# A nanobody meets a tyrosine-bearing loop

A tyrosine sits in a loop of the target, among glycines, prolines and small hydrophobic residues. The loop belongs to a PASTA domain-containing protein from an unclassified Leifsonia, and the sequence here may be just one domain of it. The binder is a 124-residue nanobody.

Target: MSPDPSNKELQRETAVVYRNEWQPVVEKIRFTQEGDRPGFGASWSVNAVATVLGVEYQVIIGPDIGPAYVGGSDVPPESPPTTPSGPLTVIYSDGTTEVIE

Starting nanobody: QVQLVESGGGLVQAGDSLTLSCAASGRTSDIYLMGWFRQHPGKEREFVASISWSGGSTYYADSVKGRFTISRDDVKNMVYLQMNSLKPEDTAVYYCAASTSKRFILRTEYFDYWGQGTQVTVSS

Folding the sequences together gives this model.
């Protein structure tokens, strides 16, 4: 039986899912804190800052949930289904950075 | 076309628990997200928690994460907010709200239906 994924592994999976399924033009996701399951039976989620077309958006994301946008007066544009994915810079809660092609 | 009715508010002591209920009726098939907002005296309504109608995804404001739990009963068209470890800062009118938007934007202007509100008062 494999051990449960680490917080950083869940952050990475979340970033990939967000780009691949929700916002292909996301440029950066910054995790300033660890995620968790906020209650019994709840899906793992984390608050993050996503940079989309040069604008920062506060989001709640997770590998098994759709994004929810918090705060601010704007939301990112919806991506067309055919928009190609670009490289994604991920800043993890431990301060390390990865670029995911 | 959707009616939302809250219940379960009241006066409690700090550290107590309380469960709020929201009954939805009418044309609920168009709802994608239900949730709770609260309004402190003299302040604007702020997001508390929400749950997606499909899949049951939950979203929480940082200030309540770990203390509050949102859930639903699909058969009864009910949404619940279990509030544990209540603090005086949780004192507010709590509103049930519903959104017909497929994009989850946790701001008041993106919710189409609102309940009347139920008062929660937490004394020290």
């Amino acid at each position: 039986m494999s051990p449960d994924p680490s917080n950083k592994e869940l952050q990475r999976e979340t970033a990939v899912v967000y780009r691949n399924e929700w916002q292909p033009v996301v440029e950066k996701i910054r995790f300033t804190q660890e995620g968790d399951r906020p209650g019994f039976g709840a899906s793992w989620s984390v608050n993050a800052v996503a940079t989309v077309l040069g604008v920062e958006y506060q989001v709640i994301i997770g590998p098994d949930i759709g994004p929810a946008y918090v705060g601010g007066s704007d939301v990112p544009p919806e991506s067309p289904p055919t928009t190609p994915s670009g490289p994604l810079t991920v800043i993890y809660s431990d301060g390390t950075t990865e670029v995911i092609e | 076309q959707v009616q939302l009715v809250e219940s379960g508010g009241g006066l409690v002591q700090a550290g107590d628990s309380l469960t709020l209920s929201c009954a939805a009726s009418g044309r609920t098939s168009d709802i994608y997200l239900m949730g709770w907002f609260r309004q402190h005296p003299g302040k604007e309504r702020e997001f508390v928690a929400s749950i997606s109608w499909s899949g049951g995804s939950t979203y929480y404001a940082d200030s309540v994460k770990g203390r509050f739990t949102i859930s639903r009963d699909d058969v009864k068209n009910m949404v619940y907010l279990q509030m544990n470890s209540l603090k005086p800062e949780d004192t507010a009118v709590y509103y049930c709200a519903a959104s017909t938007s497929k994009r989850f934007i946790l701001r008041t202007e993106y919710f189409d239906y609102w309940g009347q509100g139920t008062q929660v008062t937490v004394s020290s």

All structures and binding outcomes here come from computer prediction, not laboratory measurement. Residues are numbered sequentially along each chain, without an antibody numbering scheme.

At the start, the binder's CDR3 loop lies along the target from Ala68 to Glu78, hydrogen bonding backbone to backbone with target Tyr69. CDR2 rests on target Ile60 and Ile65, and the framework reaches target Asp36 and Pro38. Every edit is to the binder, and each variant is built on and compared with the running best.

## The far end of CDR3

If Tyr110→Trp were adopted, would it be worth keeping for binding?

Prediction: No, binding declines. The binder's Tyr110, in CDR3, has no steady hold on the target, and the tryptophan variant cannot be placed reliably. With no known contact to lose, the contacts leave this decline unexplained.

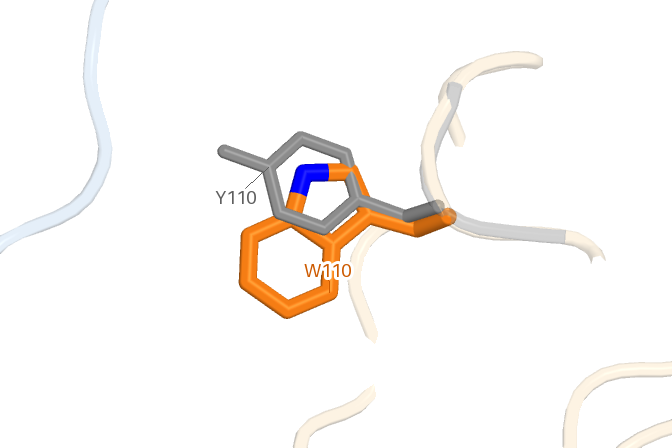
Tyr110→Trp, with the old side chain gray and the new one orange; target residues would be blue, but none is near enough to draw. Throughout, dashed lines are the polar contacts of just the one model drawn; the text counts only contacts that most of the models share.

What is the verdict on Arg107→Ala: tighter, looser or the same?

Prediction: Looser. This CDR3 arginine leans on target Gly72 and hydrogen bonds to its backbone. Alanine has neither the reach nor the polar tip, which may explain the decline, though the variant's position on the target is uncertain. The starting design remains the running best.

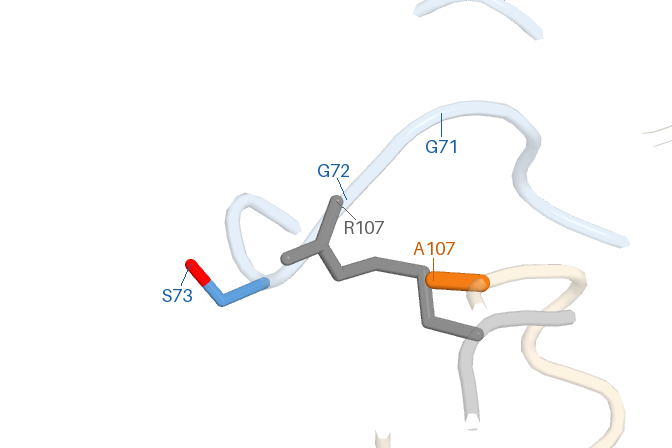
Arg107→Ala beside target Gly71, Gly72 and Ser73.

## CDR2 and CDR3, from target Ile65 to Val75

Real talk: is Ser57→Ala bad news for binding?

Prediction: No, good news: binding rises. Both serine and alanine at this CDR2 position sit against target Ile65, and a methyl group plausibly suits that greasy neighbor better than a hydroxyl does. Elsewhere, binder Asp62 gains a hydrogen bond to target Gln33, and binder Arg107 settles against target Ser73, while binder Arg103 slips off target Val75. Ala57 joins the running best.

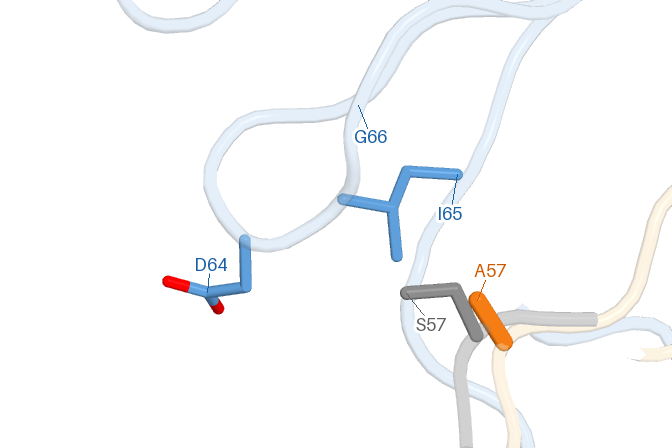
Ser57→Ala beside target Asp64, Ile65 and Gly66.

With Ala57 in place, would the nanobody bind better or worse after Arg107→Ala?

Prediction: Worse. Here the arginine lies against target Gly72 and Ser73 and hydrogen bonds to both backbones, whereas alanine only grazes Gly72. The likely cost is letting go of this stretch with nothing else to hold it.

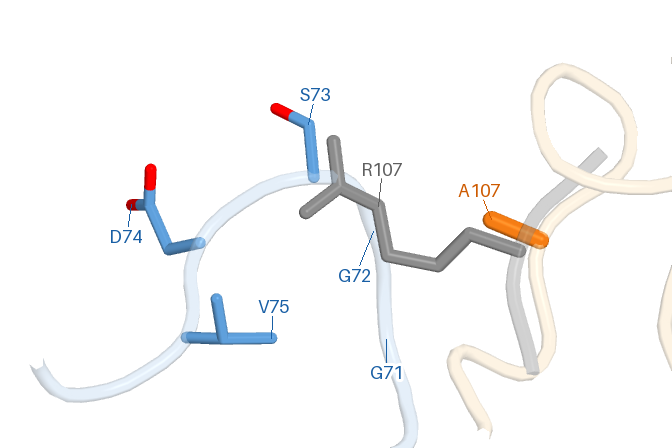
Arg107→Ala along the target loop from Gly71 to Val75.

Phe104→Gly together with Arg107→Ala would impair recognition of the target. True?

Prediction: True, recognition is severely impaired, and no dependable binding arrangement emerges. In CDR3, Phe104 covers target Ala68 and pairs its backbone with target Tyr69. Since Arg107→Ala alone costs less on the same design, the extra damage points to the glycine, which removes the ring and may loosen the backbone.

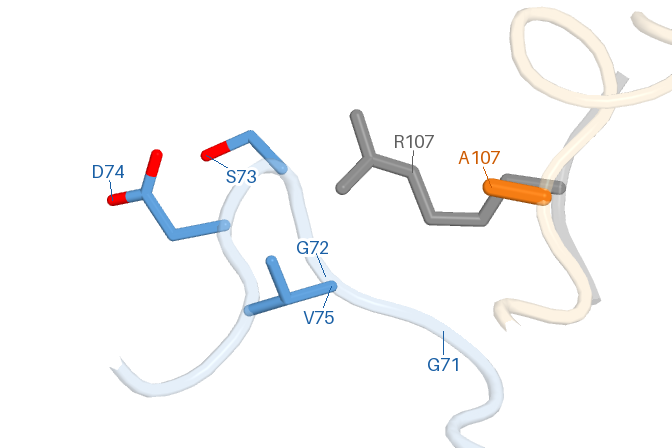
Arg107→Ala near target Gly71 to Val75, with the variant laid onto the earlier design's pose.

Do Trp53→Arg and Ile105→Val damage binding?

Prediction: They don't; binding improves. Position 53 in CDR2 has no lasting target contact as either residue. In CDR3, the smaller valine keeps isoleucine's contact with target Val75, and binder Arg103 returns to Val75 too. Meanwhile, binder Asp62 and Lys65 lose hydrogen bonds to target Asn47 and Ser45, respectively, and binder Leu106 stops pressing on target Tyr69. This mixed picture offers no clear cause, and neither edit can take the credit alone. Both carry forward.

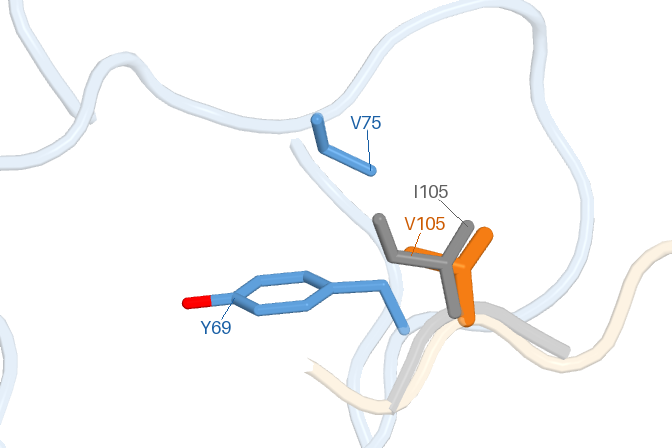
Ile105→Val beside target Tyr69 and Val75.

Would Gly55→Ser, Arg107→Ala and Tyr110→Trp be worth adopting together?

Prediction: Yes, binding improves. Position 55 in CDR2 makes no steady contact before or after. Arg107 gives up its contact with target Gly71 and its hydrogen bond to the backbone of target Ser73, leaving an alanine that just brushes target Gly72. Unlike the tyrosine it replaces, Trp110 engages the target, lying against Ser73 and Val75 and hydrogen bonding to the Ser73 backbone.

Both CDR3 edits did worse alone on earlier designs. One reading is that alanine clears room for tryptophan to take over the arginine's job, although Ser55 and the edits kept earlier may also matter. All three enter the running best.

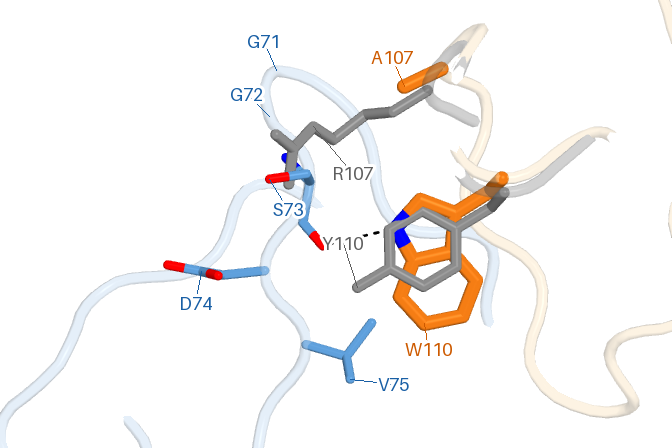
Arg107→Ala and Tyr110→Trp along target Gly71 to Val75.

## Around target Ala68 and Tyr69

Do Phe104→Tyr and Val105→Thr make binding tighter, looser or the same?

Prediction: Much looser, with no trustworthy placement on the target. Phe104 rests on target Ala68, while Val105 now only skims target Tyr69, Gly72, Ser73 and Val75. Each edit puts a hydroxyl on a nonpolar side chain, which can be costly if it is buried without a partner. Either could be responsible.

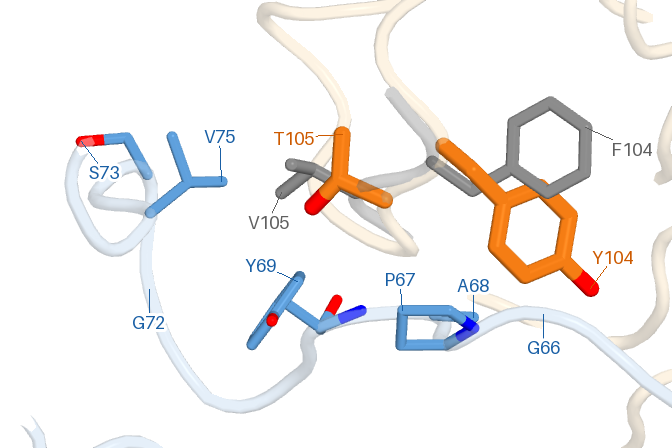
Phe104→Tyr and Val105→Thr near target Ala68, Tyr69 and Val75, laid onto the earlier design's pose.

Is the trio Tyr59→Phe, Arg103→Lys and Glu109→Val bad news?

Prediction: Yes, binding suffers badly, and the complex is left unresolved. Tyr59 in CDR2 nestles against target Ile60, Ile65 and Ala68 and hydrogen bonds to the backbone of target Gly66. In CDR3, Arg103 lies along target Val75 and Glu78 and hydrogen bonds to the backbone of target Pro76, while Glu109 touches target Ser73. Phenylalanine lacks the hydroxyl and lysine lacks the flat, branched tip, so even these close substitutes may break hydrogen bonds. The blame cannot be divided among the three.

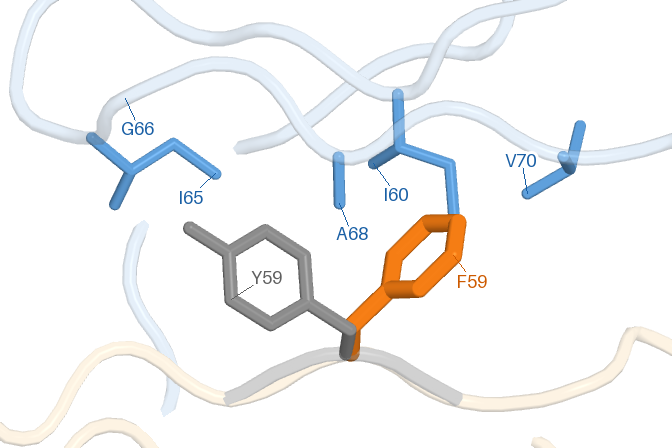
Tyr59→Phe among target Ile60, Ile65, Gly66 and Ala68, laid onto the earlier design's pose.

Would binding be better or worse after Val105→Met, Leu106→Ile and Trp110→Phe?

Prediction: Far worse, and where the variant sits is unclear. Leu106 in CDR3 fits against target Ala68 and Val70 and pairs its backbone with target Tyr69. Isoleucine branches nearer the backbone and may upset that fit. Phenylalanine has no ring NH to offer target Ser73, and methionine adds length where valine made only light contact. Any of these might contribute.

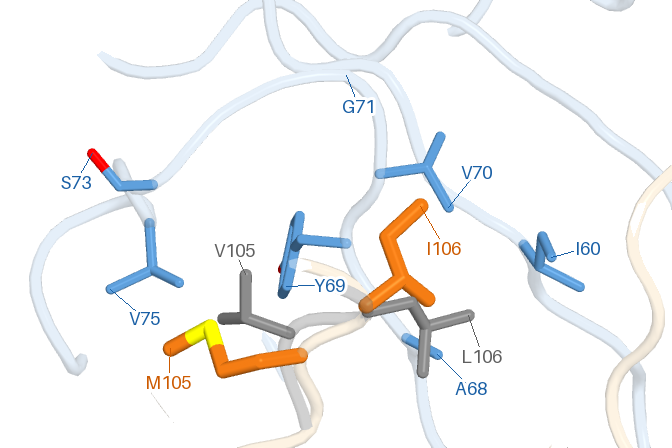
Leu106→Ile and Val105→Met near target Ala68, Tyr69, Val70 and Val75, laid onto the earlier design's pose.

Ala57→Asn, Arg103→Ile and Phe104→Leu would impair recognition. True?

Prediction: True, and greatly, with no convincing fit found. Asparagine brings polarity back beside target Ile65, isoleucine cannot supply arginine's hydrogen bond to target Pro76, and leucine replaces the flat ring over target Ala68. All are plausible costs, but they cannot be separated here.

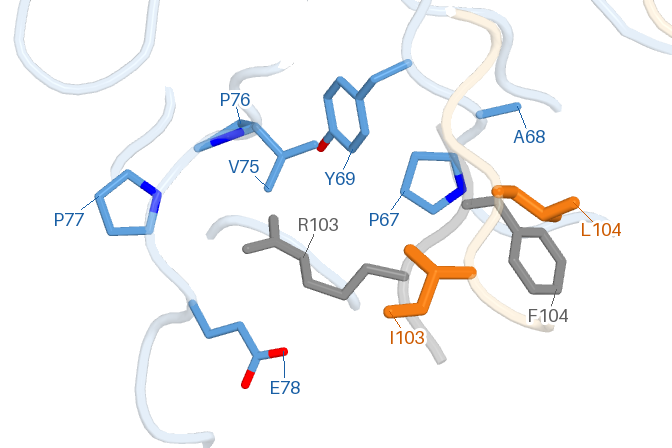
Phe104→Leu and Arg103→Ile near target Ala68, Tyr69, Val75, Pro76 and Glu78.

Do Tyr59→Leu and Phe104→Tyr damage binding?

Prediction: They do, heavily, and the docking becomes uncertain. Both original rings touch target Ala68. Leucine gives up the hydroxyl that probably bonds to target Gly66, while position 104 gains a hydroxyl it may have no room for. Neither edit is isolated.

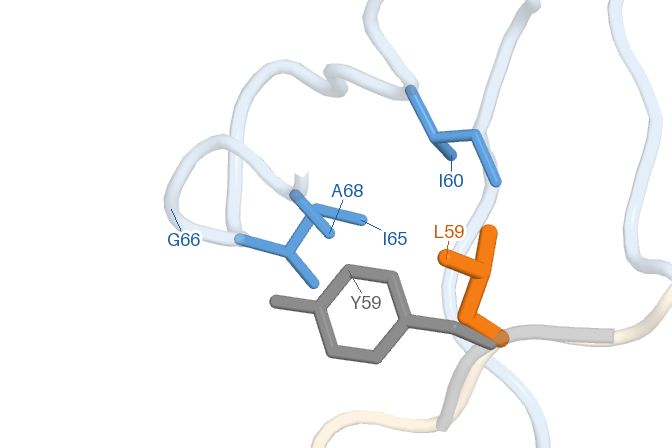
Tyr59→Leu beside target Ile60, Ile65, Gly66 and Ala68, laid onto the earlier design's pose.

Would Leu106→Tyr, Glu109→Tyr and Trp110→Arg be worth keeping?

Prediction: No, binding declines steeply, with no settled complex. Tyrosine may be too bulky for leucine's place against target Ala68 and Val70. The other edits replace both CDR3 side chains that lie on target Ser73, trading tryptophan's broad ring for a flexible, charged group. Their separate effects are unknown.

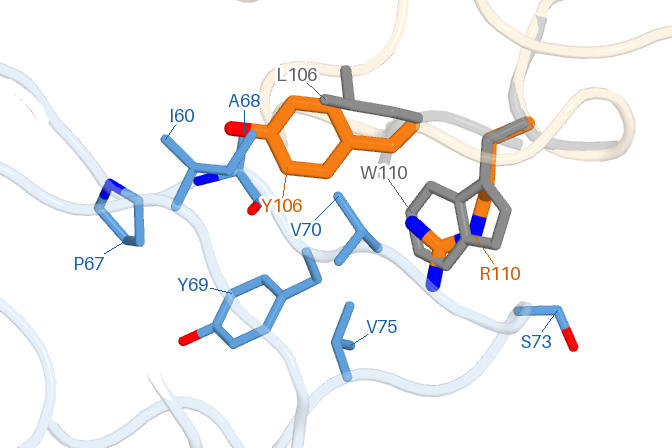
Leu106→Tyr and Trp110→Arg near target Ala68, Val70, Ser73 and Val75, laid onto the earlier design's pose.

What is the verdict on Tyr59→Trp, Phe104→Ile and Val105→Phe?

Prediction: Much looser, and the nanobody's placement is in doubt. These edits reshape the side chains facing target Ile60, Ile65 and Ala68 and add bulk near target Val75. All three new residues are hydrophobic, which suggests that greasiness without the matching shape is not enough.

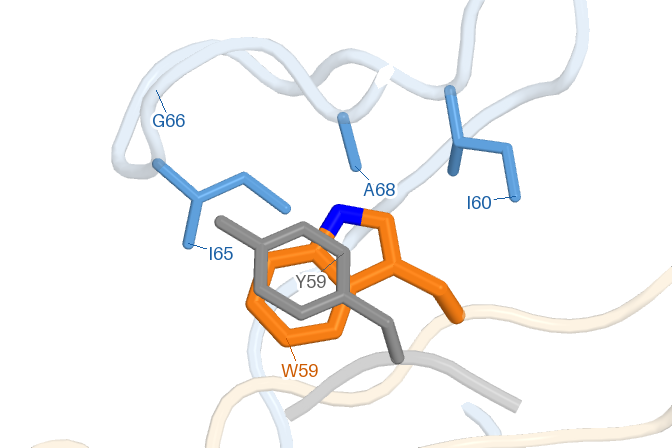
Tyr59→Trp beside target Ile60, Ile65, Gly66 and Ala68.

## The flanks at target Ile60 and Glu78

Is Tyr59→Lys bad news for binding?

Prediction: Yes, binding drops sharply, and no credible arrangement remains. This single edit shows that position 59 matters in its own right. Lysine puts a charge among target Ile60, Ile65 and Ala68, and it probably cannot match tyrosine's combination of ring packing and a hydrogen bond to target Gly66.

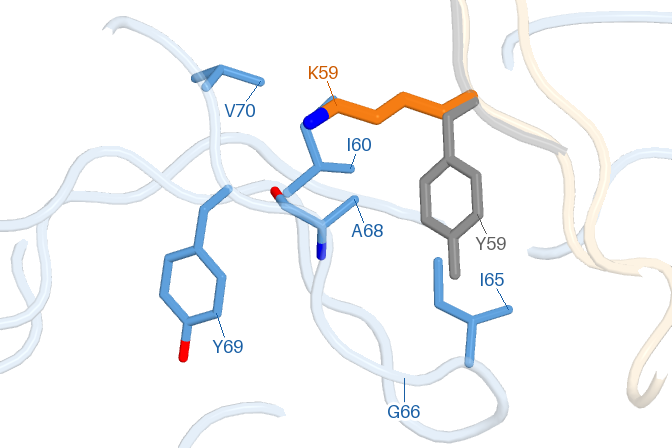
Tyr59→Lys among target Ile60, Ile65, Gly66 and Ala68, laid onto the earlier design's pose.

Would the nanobody bind better or worse after Arg103→Ser?

Prediction: Far worse, with the binding geometry undetermined. Serine is probably too short to lie along target Val75 and Glu78 or reach the backbone of target Pro76. The earlier variant carrying lysine also fared badly, which hints that length and charge may not suffice, though it had other edits too.

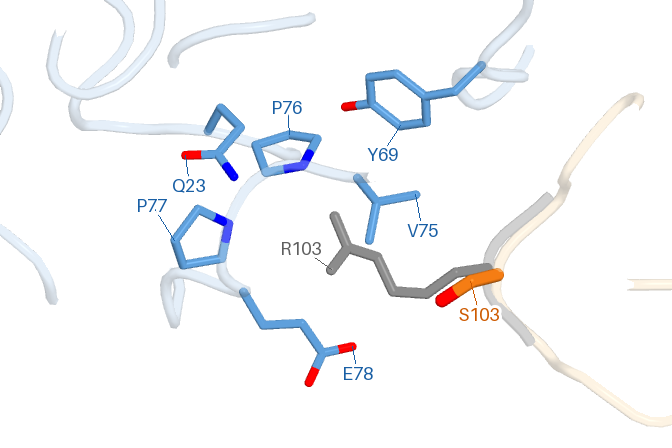
Arg103→Ser near target Val75, Pro76, Pro77 and Glu78, laid onto the earlier design's pose.

Tyr59→Phe with Leu106→Ile would impair recognition. True?

Prediction: True, drastically, and the variant cannot be docked with any certainty. The edits look mild, but one removes the likely hydrogen bond donor for target Gly66 and the other moves a branch beside target Ala68 and Val70. At least one of these details appears to matter a great deal.

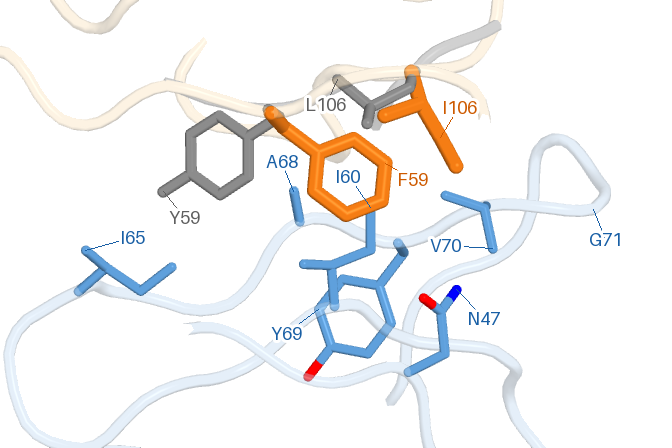
Tyr59→Phe and Leu106→Ile near target Ile60, Ile65, Ala68 and Val70, laid onto the earlier design's pose.

Do Tyr59→Leu, Leu106→Met and Trp110→Tyr damage binding?

Prediction: They do, by a wide margin, leaving no clear placement. Leucine has no polar tip for target Gly66, and methionine changes the shape facing target Val70. Position 110 reverts to tyrosine, which earlier made no steady contact, now without Arg107 to hold target Ser73. The loss belongs to the set as a whole.

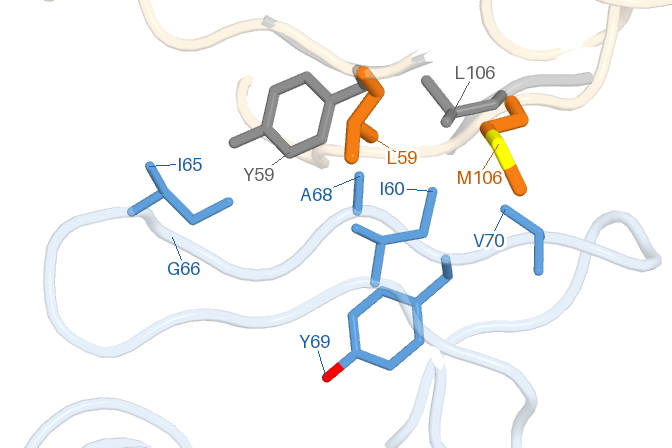
Tyr59→Leu and Leu106→Met near target Ile60, Gly66, Ala68 and Val70, laid onto the earlier design's pose.

## The whole interface

The best design overall carries Trp53→Arg, Gly55→Ser, Ser57→Ala, Ile105→Val, Arg107→Ala and Tyr110→Trp. It is predicted to bind far better than the start, with moderate confidence in the modelled interface.

Final nanobody: QVQLVESGGGLVQAGDSLTLSCAASGRTSDIYLMGWFRQHPGKEREFVASISRSSGATYYADSVKGRFTISRDDVKNMVYLQMNSLKPEDTAVYYCAASTSKRFVLATEWFDYWGQGTQVTVSS

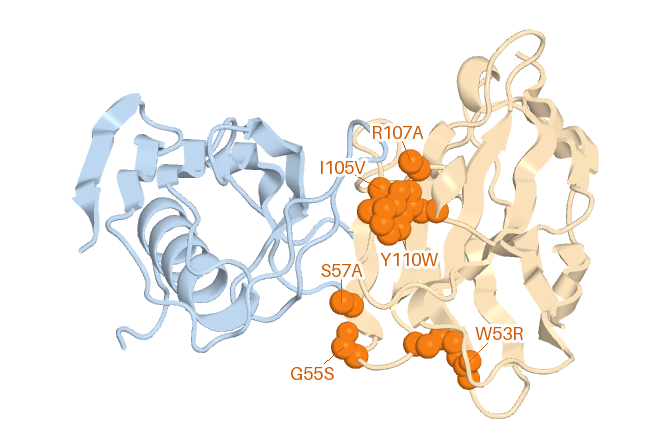
The final complex, with the target pale blue, the binder pale orange and the side chains that differ from the start as orange spheres.

## What this target wants

The predictions favor a binder that hydrogen bonds to the target's loop backbone while covering the hydrophobic side chains nearby. At the center, binder Phe104 and Leu106 pair with the backbone of target Tyr69, setting a plain aromatic ring on target Ala68 and a leucine against target Ala68 and Val70.

On one flank, the predictions favor binder Tyr59, which covers target Ile60 and Ile65 and bonds to target Gly66, with a small nonpolar residue at binder position 57. On the other, they favor the long side chain of binder Arg103, reaching target Val75, Pro76 and Glu78. Target Ser73 appears to need a hydrogen bond partner, best supplied here by binder Trp110 in a design that also has Ala107 and Ser55. In the framework, binder Tyr60 and Gly66 meet target Pro38, and binder Lys65 bonds to target Asn47.

The predictions argue against a charge at binder position 59, a short side chain at 103, and removing Arg107 with nothing to take its place. They also discourage even similar-looking replacements for Tyr59, Phe104 and Leu106, although most of that evidence comes from edits made in combination.